Designing a minibinder against D-aminoacyl-tRNA deacylase

A lone tryptophan marks one side of the binding site on this target, the D-aminoacyl-tRNA deacylase of Pectobacterium carotovorum subsp. carotovorum. All structures and outcomes here come from computation, not from laboratory measurement.

Target sequence: MIALIQRVSSASVTVEGKVIGEIDKGLLILLGVEQGDDEQKATRLCERVLGYRIFGDDDGKMNLNVRQAGGNVLVVSQFTLVADTQRGMRPGFSRGAHPSEADRLYQYFVGQCREQGVHTETGQFAADMKVALVNDGPVTFWLQT

Starting binder, 63 residues: RLEFNMVFNAKALKEKVRRTKSAALLVLMLISLENQFKTAPESERESVEEVMVQTIRRLKELQ

In silico complex, binder last:
């Protein structure tokens, strides 16, 4: 399971002209569900994402995770993250889970973020989503389980 | 029904991806490319995938 995370001052998802998910300070999380993923992998990835120390402390050092920084998360499903980039110029998404399993584990991942006490907003699975963000530094990481 | 016949320019987008230094912009480009892939004609899907793969590679390089 893949999480591409971006530290933001704000982020939102718009579907059909309506804002359906919005956060202030926190993380934009693009989630890719791979074939063979399960709840254990989703839980582990959630722990790694929410525990990742990429927020500044009182001295400006990146010692805080999103929970310690009082940030929120916006979770967006992104199936193209499962692209096989190691096959040279021949792309493919065969590593991706089936849509119904991907949606189930996406919702499970969102549930895990909420169980960890983080305010969690979502996109809409498989929708034409327009995402806006205010970047909070060059803080972007690829996390995978 | 309105059909958008936008010519997907893979060459121009690959160059834009290569020149982009902002990971945040690449994240936004990747989201837009997924939306384009969902609606792309079959003849353009491989080219859209190629740009998405290059966008992901570029994101990994910036880490």
């Amino acid at each position: 399971m893949i999480a591409l995370i971006q530290r933001v001052s704000s982020a939102s998802v718009t579907v059909e002209g309506k804002v359906i998910g919005e956060i202030d300070k926190g993380l934009l999380i693009l989630l890719g569900v791979e074939q063979g993923d399960d709840e254990q992998k989703a839980t582990r990835l959630c722990e790694r994402v929410l525990g990742y120390r990429i927020f500044g402390d009182d001295d400006g050092k990146m010692n805080l995770n999103v929970r310690q920084a009082g940030g929120n998360v916006l979770v967006v499903s992104q199936f193209t993250l499962v692209a096989d980039t190691q096959r040279g110029m021949r792309p493919g998404f065969s590593r991706g889970a089936h849509p119904s399993e991907a949606d189930r584990l996406y919702q499970y991942f969102v549930g895990q973020c909420r169980e960890q006490g983080v305010h969690t907003e979502t996109g809409q699975f498989a929708a034409d989503m327009k995402v806006a963000l205010v970047n909070d530094g060059p803080v972007t990481f690829w996390l995978q389980t | 029904r309105l059909e958008f016949n936008m010519v997907f320019n893979a060459k121009a987008l690959k160059e834009k991806v290569r020149r982009t230094k902002s990971a945040a912009l690449l994240v936004l480009m990747l989201i837009s490319l997924e939306n384009q892939f969902k609606t792309a004609p079959e003849s353009e899907r491989e080219s859209v995938e190629e740009v998405m793969v290059q966008t992901i590679r570029r994101l990994k390089e910036l880490q």

The binder meets the target mainly through its second and third helices. In each round, a script mutates the incumbent, meaning the best design so far. Mutations carry forward only when their variant becomes the new incumbent.

Suppose the binder's third helix carries Gln54→Ala. Would it bind more poorly? No, it is predicted to be about as good as before. Neither side chain keeps a steady contact with the target, so shortening this one probably costs little.

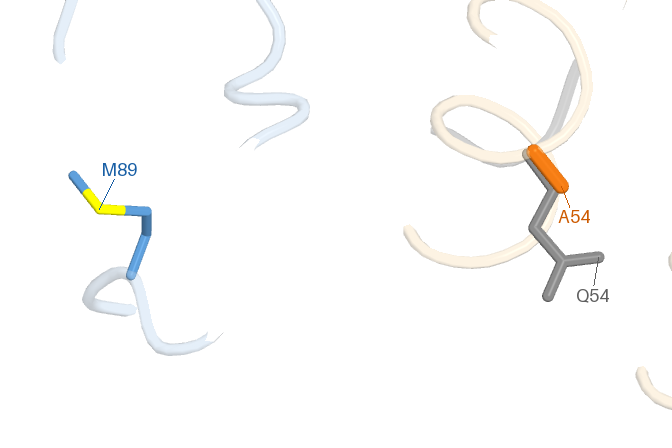
Gln54→Ala near target Met89, with the old side chain in gray, the new one in orange and the target in blue. Dashes in these pictures mark polar contacts in a single prediction; the text counts only contacts that most of the models share.

Would you expect Leu28→Trp and Ile31→Tyr, in the second helix, to destabilise the complex? Yes, the predicted loss is large. In the incumbent, binder Leu28 rests against target Val131 and Leu133, and Ile31 against target Leu30 and Val131. The variant cannot be placed reliably on the target. Two bulky rings may overcrowd this hydrophobic patch, though neither is tested alone.

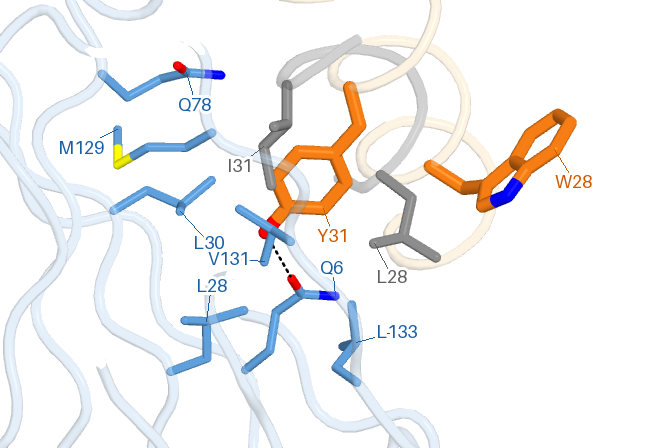
Leu28→Trp and Ile31→Tyr, with target Leu30, Val131 and Leu133.

Is the version with Ile31→Leu and Glu34→Leu a better binder than the incumbent? No, it is predicted to be far poorer. From the second helix, binder Glu34 hydrogen-bonds to target Gln78 and Thr80 and to the backbone of Phe79 and Thr80. A leucine side chain cannot make those bonds, a plausible cause, but the variant yields no trustworthy arrangement and position 31 may contribute.

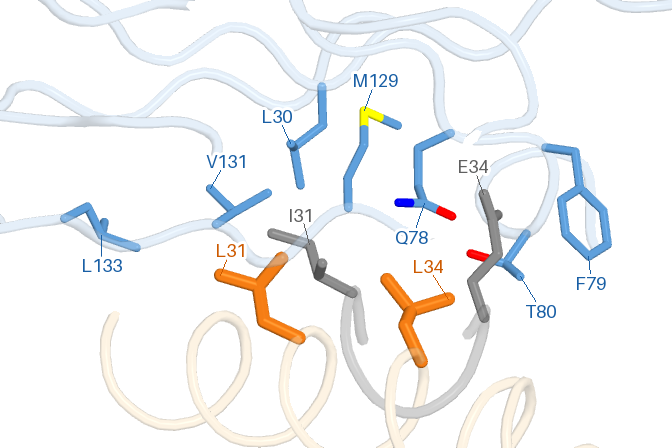
Ile31→Leu and Glu34→Leu, with target Gln78, Phe79, Thr80 and Val131.

Can a variant with Leu30→His and Asn35→Tyr in the second helix and Arg57→His in the third out-bind the incumbent? No, the prediction is a tie. Binder His30 adds side-chain hydrogen bonds to target Gln78 and Thr80. Meanwhile, Tyr35 gives up bonds to target Asp128 and the Met129 backbone, and His57 loses those to the backbone of target Thr85 and Gly88. Gains and losses may cancel.

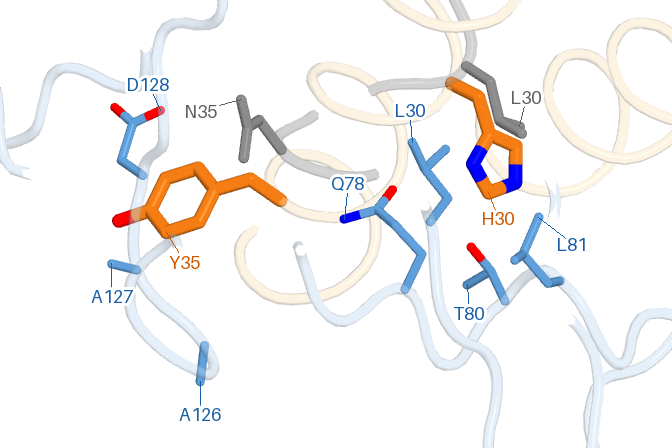
Leu30→His and Asn35→Tyr, with target Gln78, Thr80 and Asp128.

Suppose Glu34→Asn is the only mutation. Would the binder be poorer? Yes, weaker binding is predicted. Asn34 still lies against target Gln78, Phe79 and Thr80 but makes none of glutamate's hydrogen bonds. Simply occupying this spot appears to be insufficient.

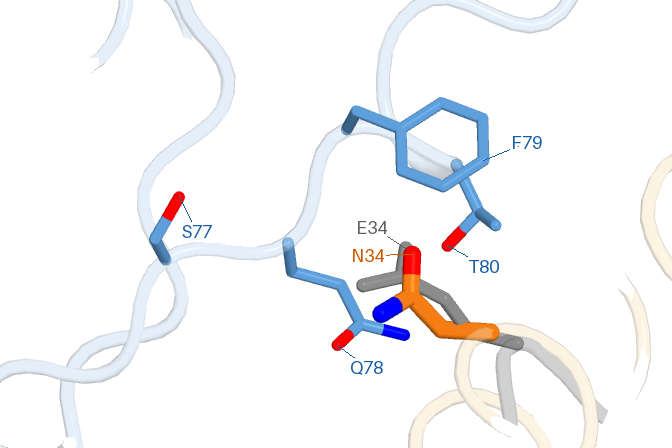
Glu34→Asn, with target Gln78, Phe79 and Thr80.

Would you expect Ala24→Ser, in the second helix, to destabilise the complex? No, computed stability stays about the same. Serine keeps alanine's contact with target Asn135 and adds hydrogen bonds to it and to target Gln6. New bonds need not help, perhaps because polar groups must shed water to form them.

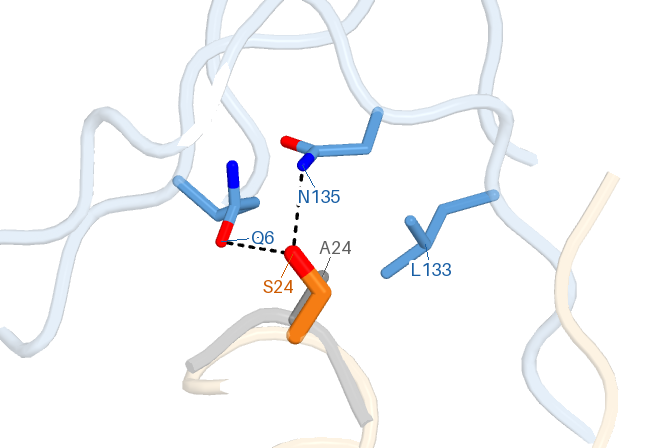
Ala24→Ser, with target Gln6, Leu133 and Asn135.

Does pairing Val7→Thr, in a loop, with Glu34→Asp make a better binder? No, it is expected to be poorer. Binder position 7 has no lasting target contact in either form. Asp34 keeps the negative charge and touches target Gln78 and Thr80, yet the hydrogen bonds disappear. Aspartate is one carbon shorter, which suggests that charge cannot substitute for reach.

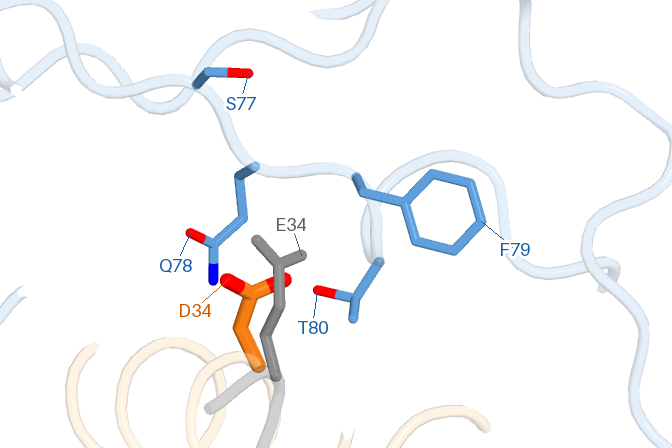
Glu34→Asp, with target Gln78, Phe79 and Thr80.

Can a variant with Ala23→Ser, Val27→Ile and Lys38→Arg, all in the second helix, out-bind the incumbent? Yes, by a large predicted margin, and it becomes the incumbent. Ile27 keeps valine's contacts with target Leu4 and Leu30 and also reaches Gln6. Ser23 stays against target Thr140, while Arg38 trades contacts with target Phe79 and the Ala127 backbone for one with Ala126. Fuller packing at position 27 may help, but the credit belongs to the trio.

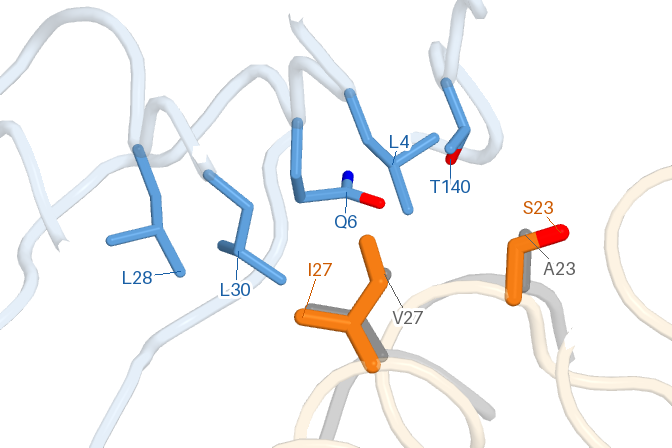
Val27→Ile and Ala23→Ser, with target Leu4, Gln6, Leu30 and Thr140.

Suppose Glu3→Val, in a loop, and Ile31→Met are added. Would binding suffer? Yes, the modelled binder is poorer. Position 3 touches target Ala132 either way. Met31 keeps target Leu30 and Val131 but exchanges Gln78 for Val76, and binder Glu34 loses its bonds to target Thr80 while gaining one to Gln78. The longer methionine may unsettle that neighbouring network.

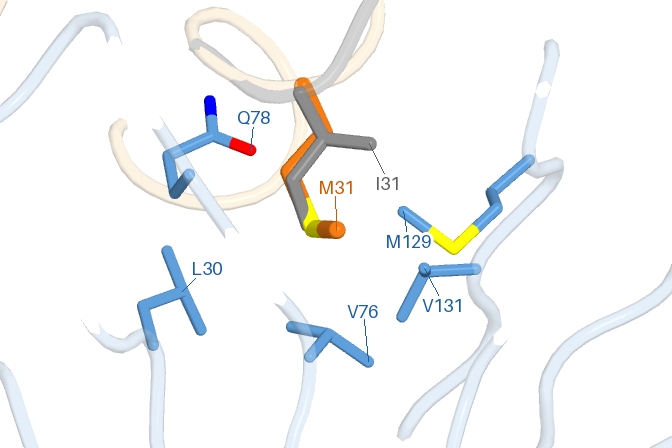
Ile31→Met, with target Leu30, Val76, Gln78 and Val131.

Would you expect Glu3→Lys, with Lys60→His in the third helix, to destabilise the complex? Yes, though the predicted loss is slight. Lys3 still touches target Ala132, and His60, like lysine, bonds to target Thr85 and leans on Trp142. Binder Val53 and Arg57 lose contacts with target Thr85, but the mutated residues' own contacts offer no explanation.

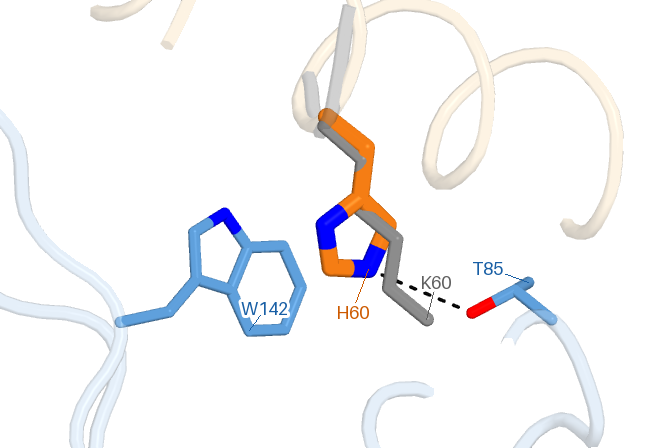
Lys60→His, with target Thr85 and Trp142.

Is the Met52→Ile version a better binder than the incumbent? Yes, it is predicted to be better, and it takes over. Both side chains reach from the third helix to target Thr80 and Phe93. Nearby, binder Phe37 regains contact with target Phe93, and Glu49 bonds to the backbone of target Gly92. A less flexible, branched side chain may settle more readily here.

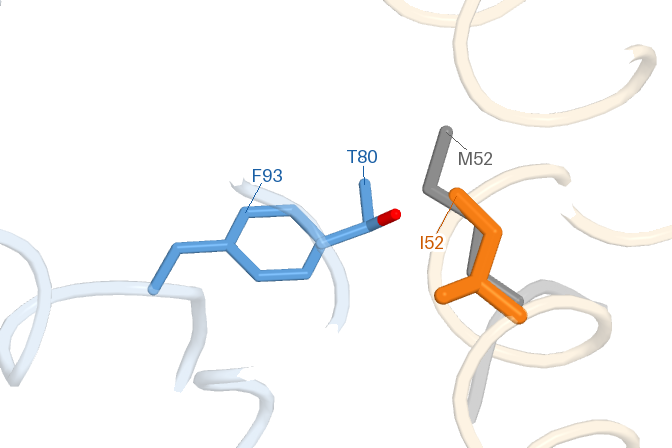
Met52→Ile, with target Thr80 and Phe93.

Can a variant with Asn35→Ser and, at the binder's tail, Gln63→Ser out-bind the incumbent? No, they are computed to be level. Ser35 keeps the hydrogen bond to target Asp128 but loses the one to the Met129 backbone. Ser63 only brushes target Thr140 and Trp142, whose backbones glutamine bonds to. These lost bonds seem dispensable.

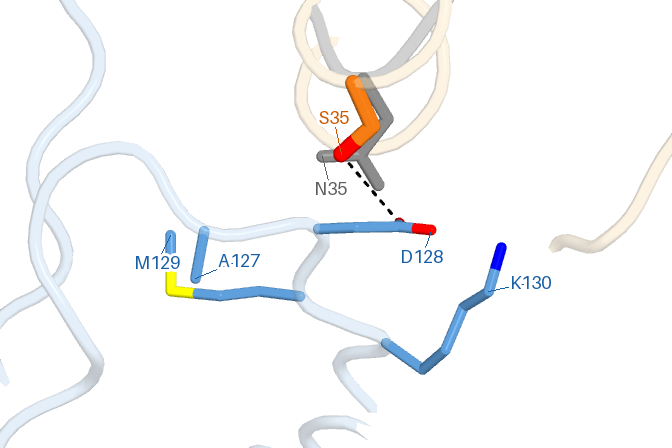
Asn35→Ser, with target Asp128 and Met129.

Suppose the second helix carries Phe37→Tyr and the third Glu49→Ile. Would the binder be poorer? No, predicted binding is about the same. Tyr37 preserves the ring contacts with target Phe79 and Phe93. Ile49 loses the bond to target Gly92 but keeps Phe93 and adds Pro91, so hydrophobic contact may compensate.

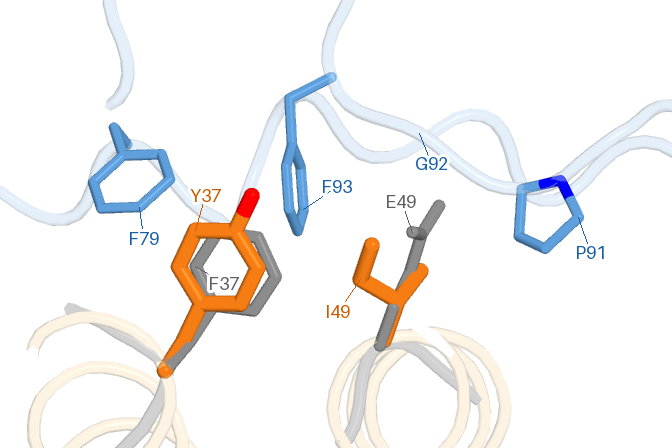
Phe37→Tyr and Glu49→Ile, with target Phe79, Pro91, Gly92 and Phe93.

Would you expect Ser23→Ala and Ile52→Leu to destabilise the complex? No, modelled stability hardly changes. Position 23 still meets target Thr140, and position 52 still meets target Thr80 and Phe93. Unless opposite effects cancel, the serine hydroxyl adds little and either branched side chain suits position 52.

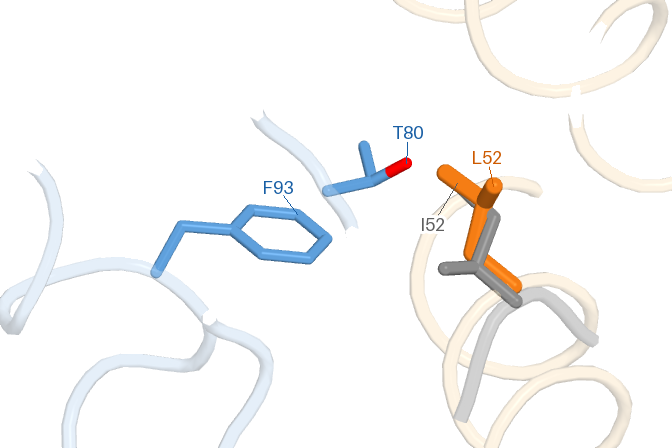
Ile52→Leu, with target Thr80 and Phe93.

Is the version with Glu34→Met and Phe37→Leu a better binder? No, its computed binding is far poorer. Met34 lies along target Gln78, Phe79 and Thr80 without glutamate's hydrogen bonds. Leu37 still touches target Phe79 and Phe93 but lacks a ring. The missing bonds fit the earlier losses at position 34, and removing the ring may add to the cost.

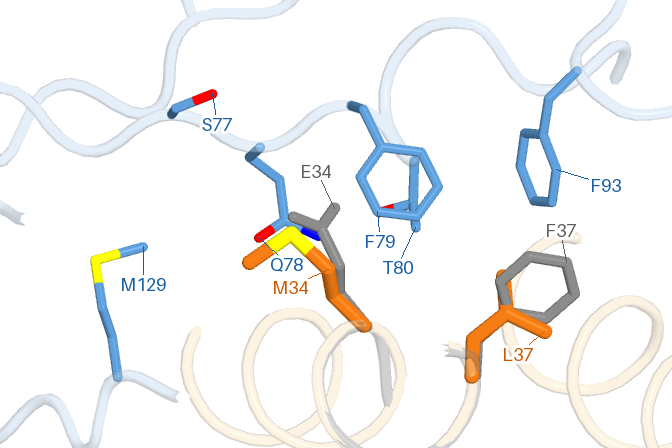
Glu34→Met and Phe37→Leu, with target Gln78, Phe79, Thr80 and Phe93.

Can a variant with Arg57→Gln and Lys60→Leu out-bind the incumbent? No, it is predicted to fall short. Gln57 keeps the bond to the backbone of target Thr85, and Leu60 stays against target Trp142, so these contacts do not explain the drop. Removing two positive charges may matter, as may the loss of bonds from binder Glu49 and Gln63 to the target backbone.

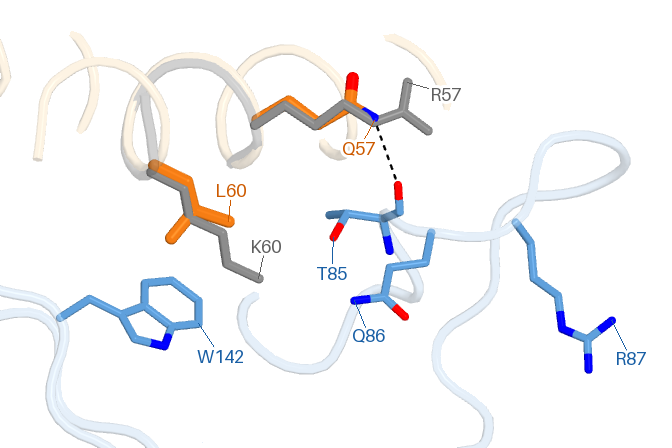
Arg57→Gln and Lys60→Leu, with target Thr85 and Trp142.

Suppose the second helix carries Gln36→Tyr and the third Leu59→Ile. Would the binder be poorer? No, it is predicted to be better, and both mutations are kept. Ile59 sits against target Leu4, which leucine only grazes, while position 36 makes no consistent target contact before or after. Closer hydrophobic packing is a reasonable explanation, though an indirect effect of Tyr36 remains possible.

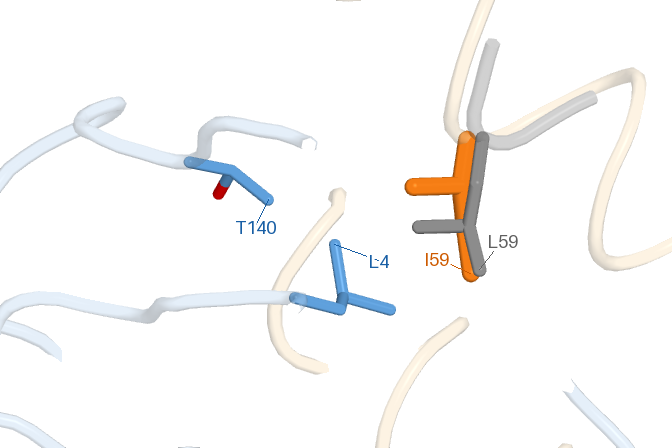
Leu59→Ile, with target Leu4 and Thr140.

The best design overall carries Ala23→Ser, Val27→Ile, Gln36→Tyr, Lys38→Arg, Met52→Ile and Leu59→Ile. It is predicted to bind far better than the start, with a confidently modelled interface.

Final sequence: RLEFNMVFNAKALKEKVRRTKSSALLILMLISLENYFRTAPESERESVEEVIVQTIRRIKELQ

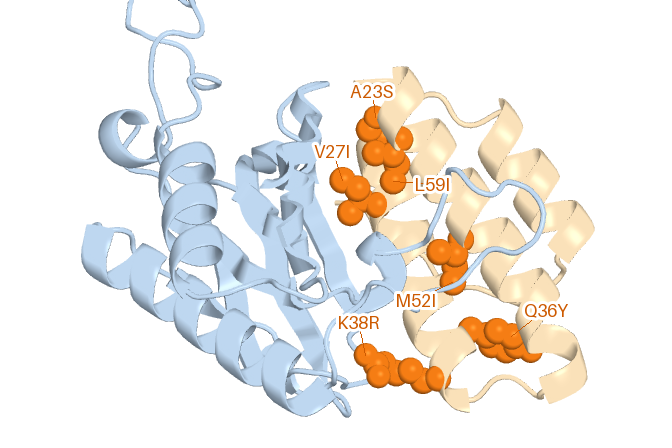
The whole final complex, with the target in pale blue, the binder in pale orange and side chains that differ from the start as orange spheres.

Against this target, the predictions favor glutamate at binder position 34, long and polar enough to hydrogen-bond with target Thr80 and the adjoining backbone. Around it they favor branched hydrophobic side chains: Ile27, Leu28 and Ile31 over target Leu4, Leu30, Val131 and Leu133, isoleucine or leucine at 52 against target Thr80 and Phe93, and Ile59 against target Leu4. The better-ranked designs also keep an aromatic ring at 37 by target Phe79 and Phe93, arginine at 38 by target Ala126, and lysine at 60 by target Trp142. Only positions 34 and 52 among these have support from single mutations.

The predictions argue against shorter or nonpolar replacements for binder Glu34, paired bulky rings at 28 and 31 and, less certainly, any replacement of Ile31 or Lys60. They give little reason to chase extra hydrogen bonds elsewhere, favoring close packing around an intact glutamate anchor.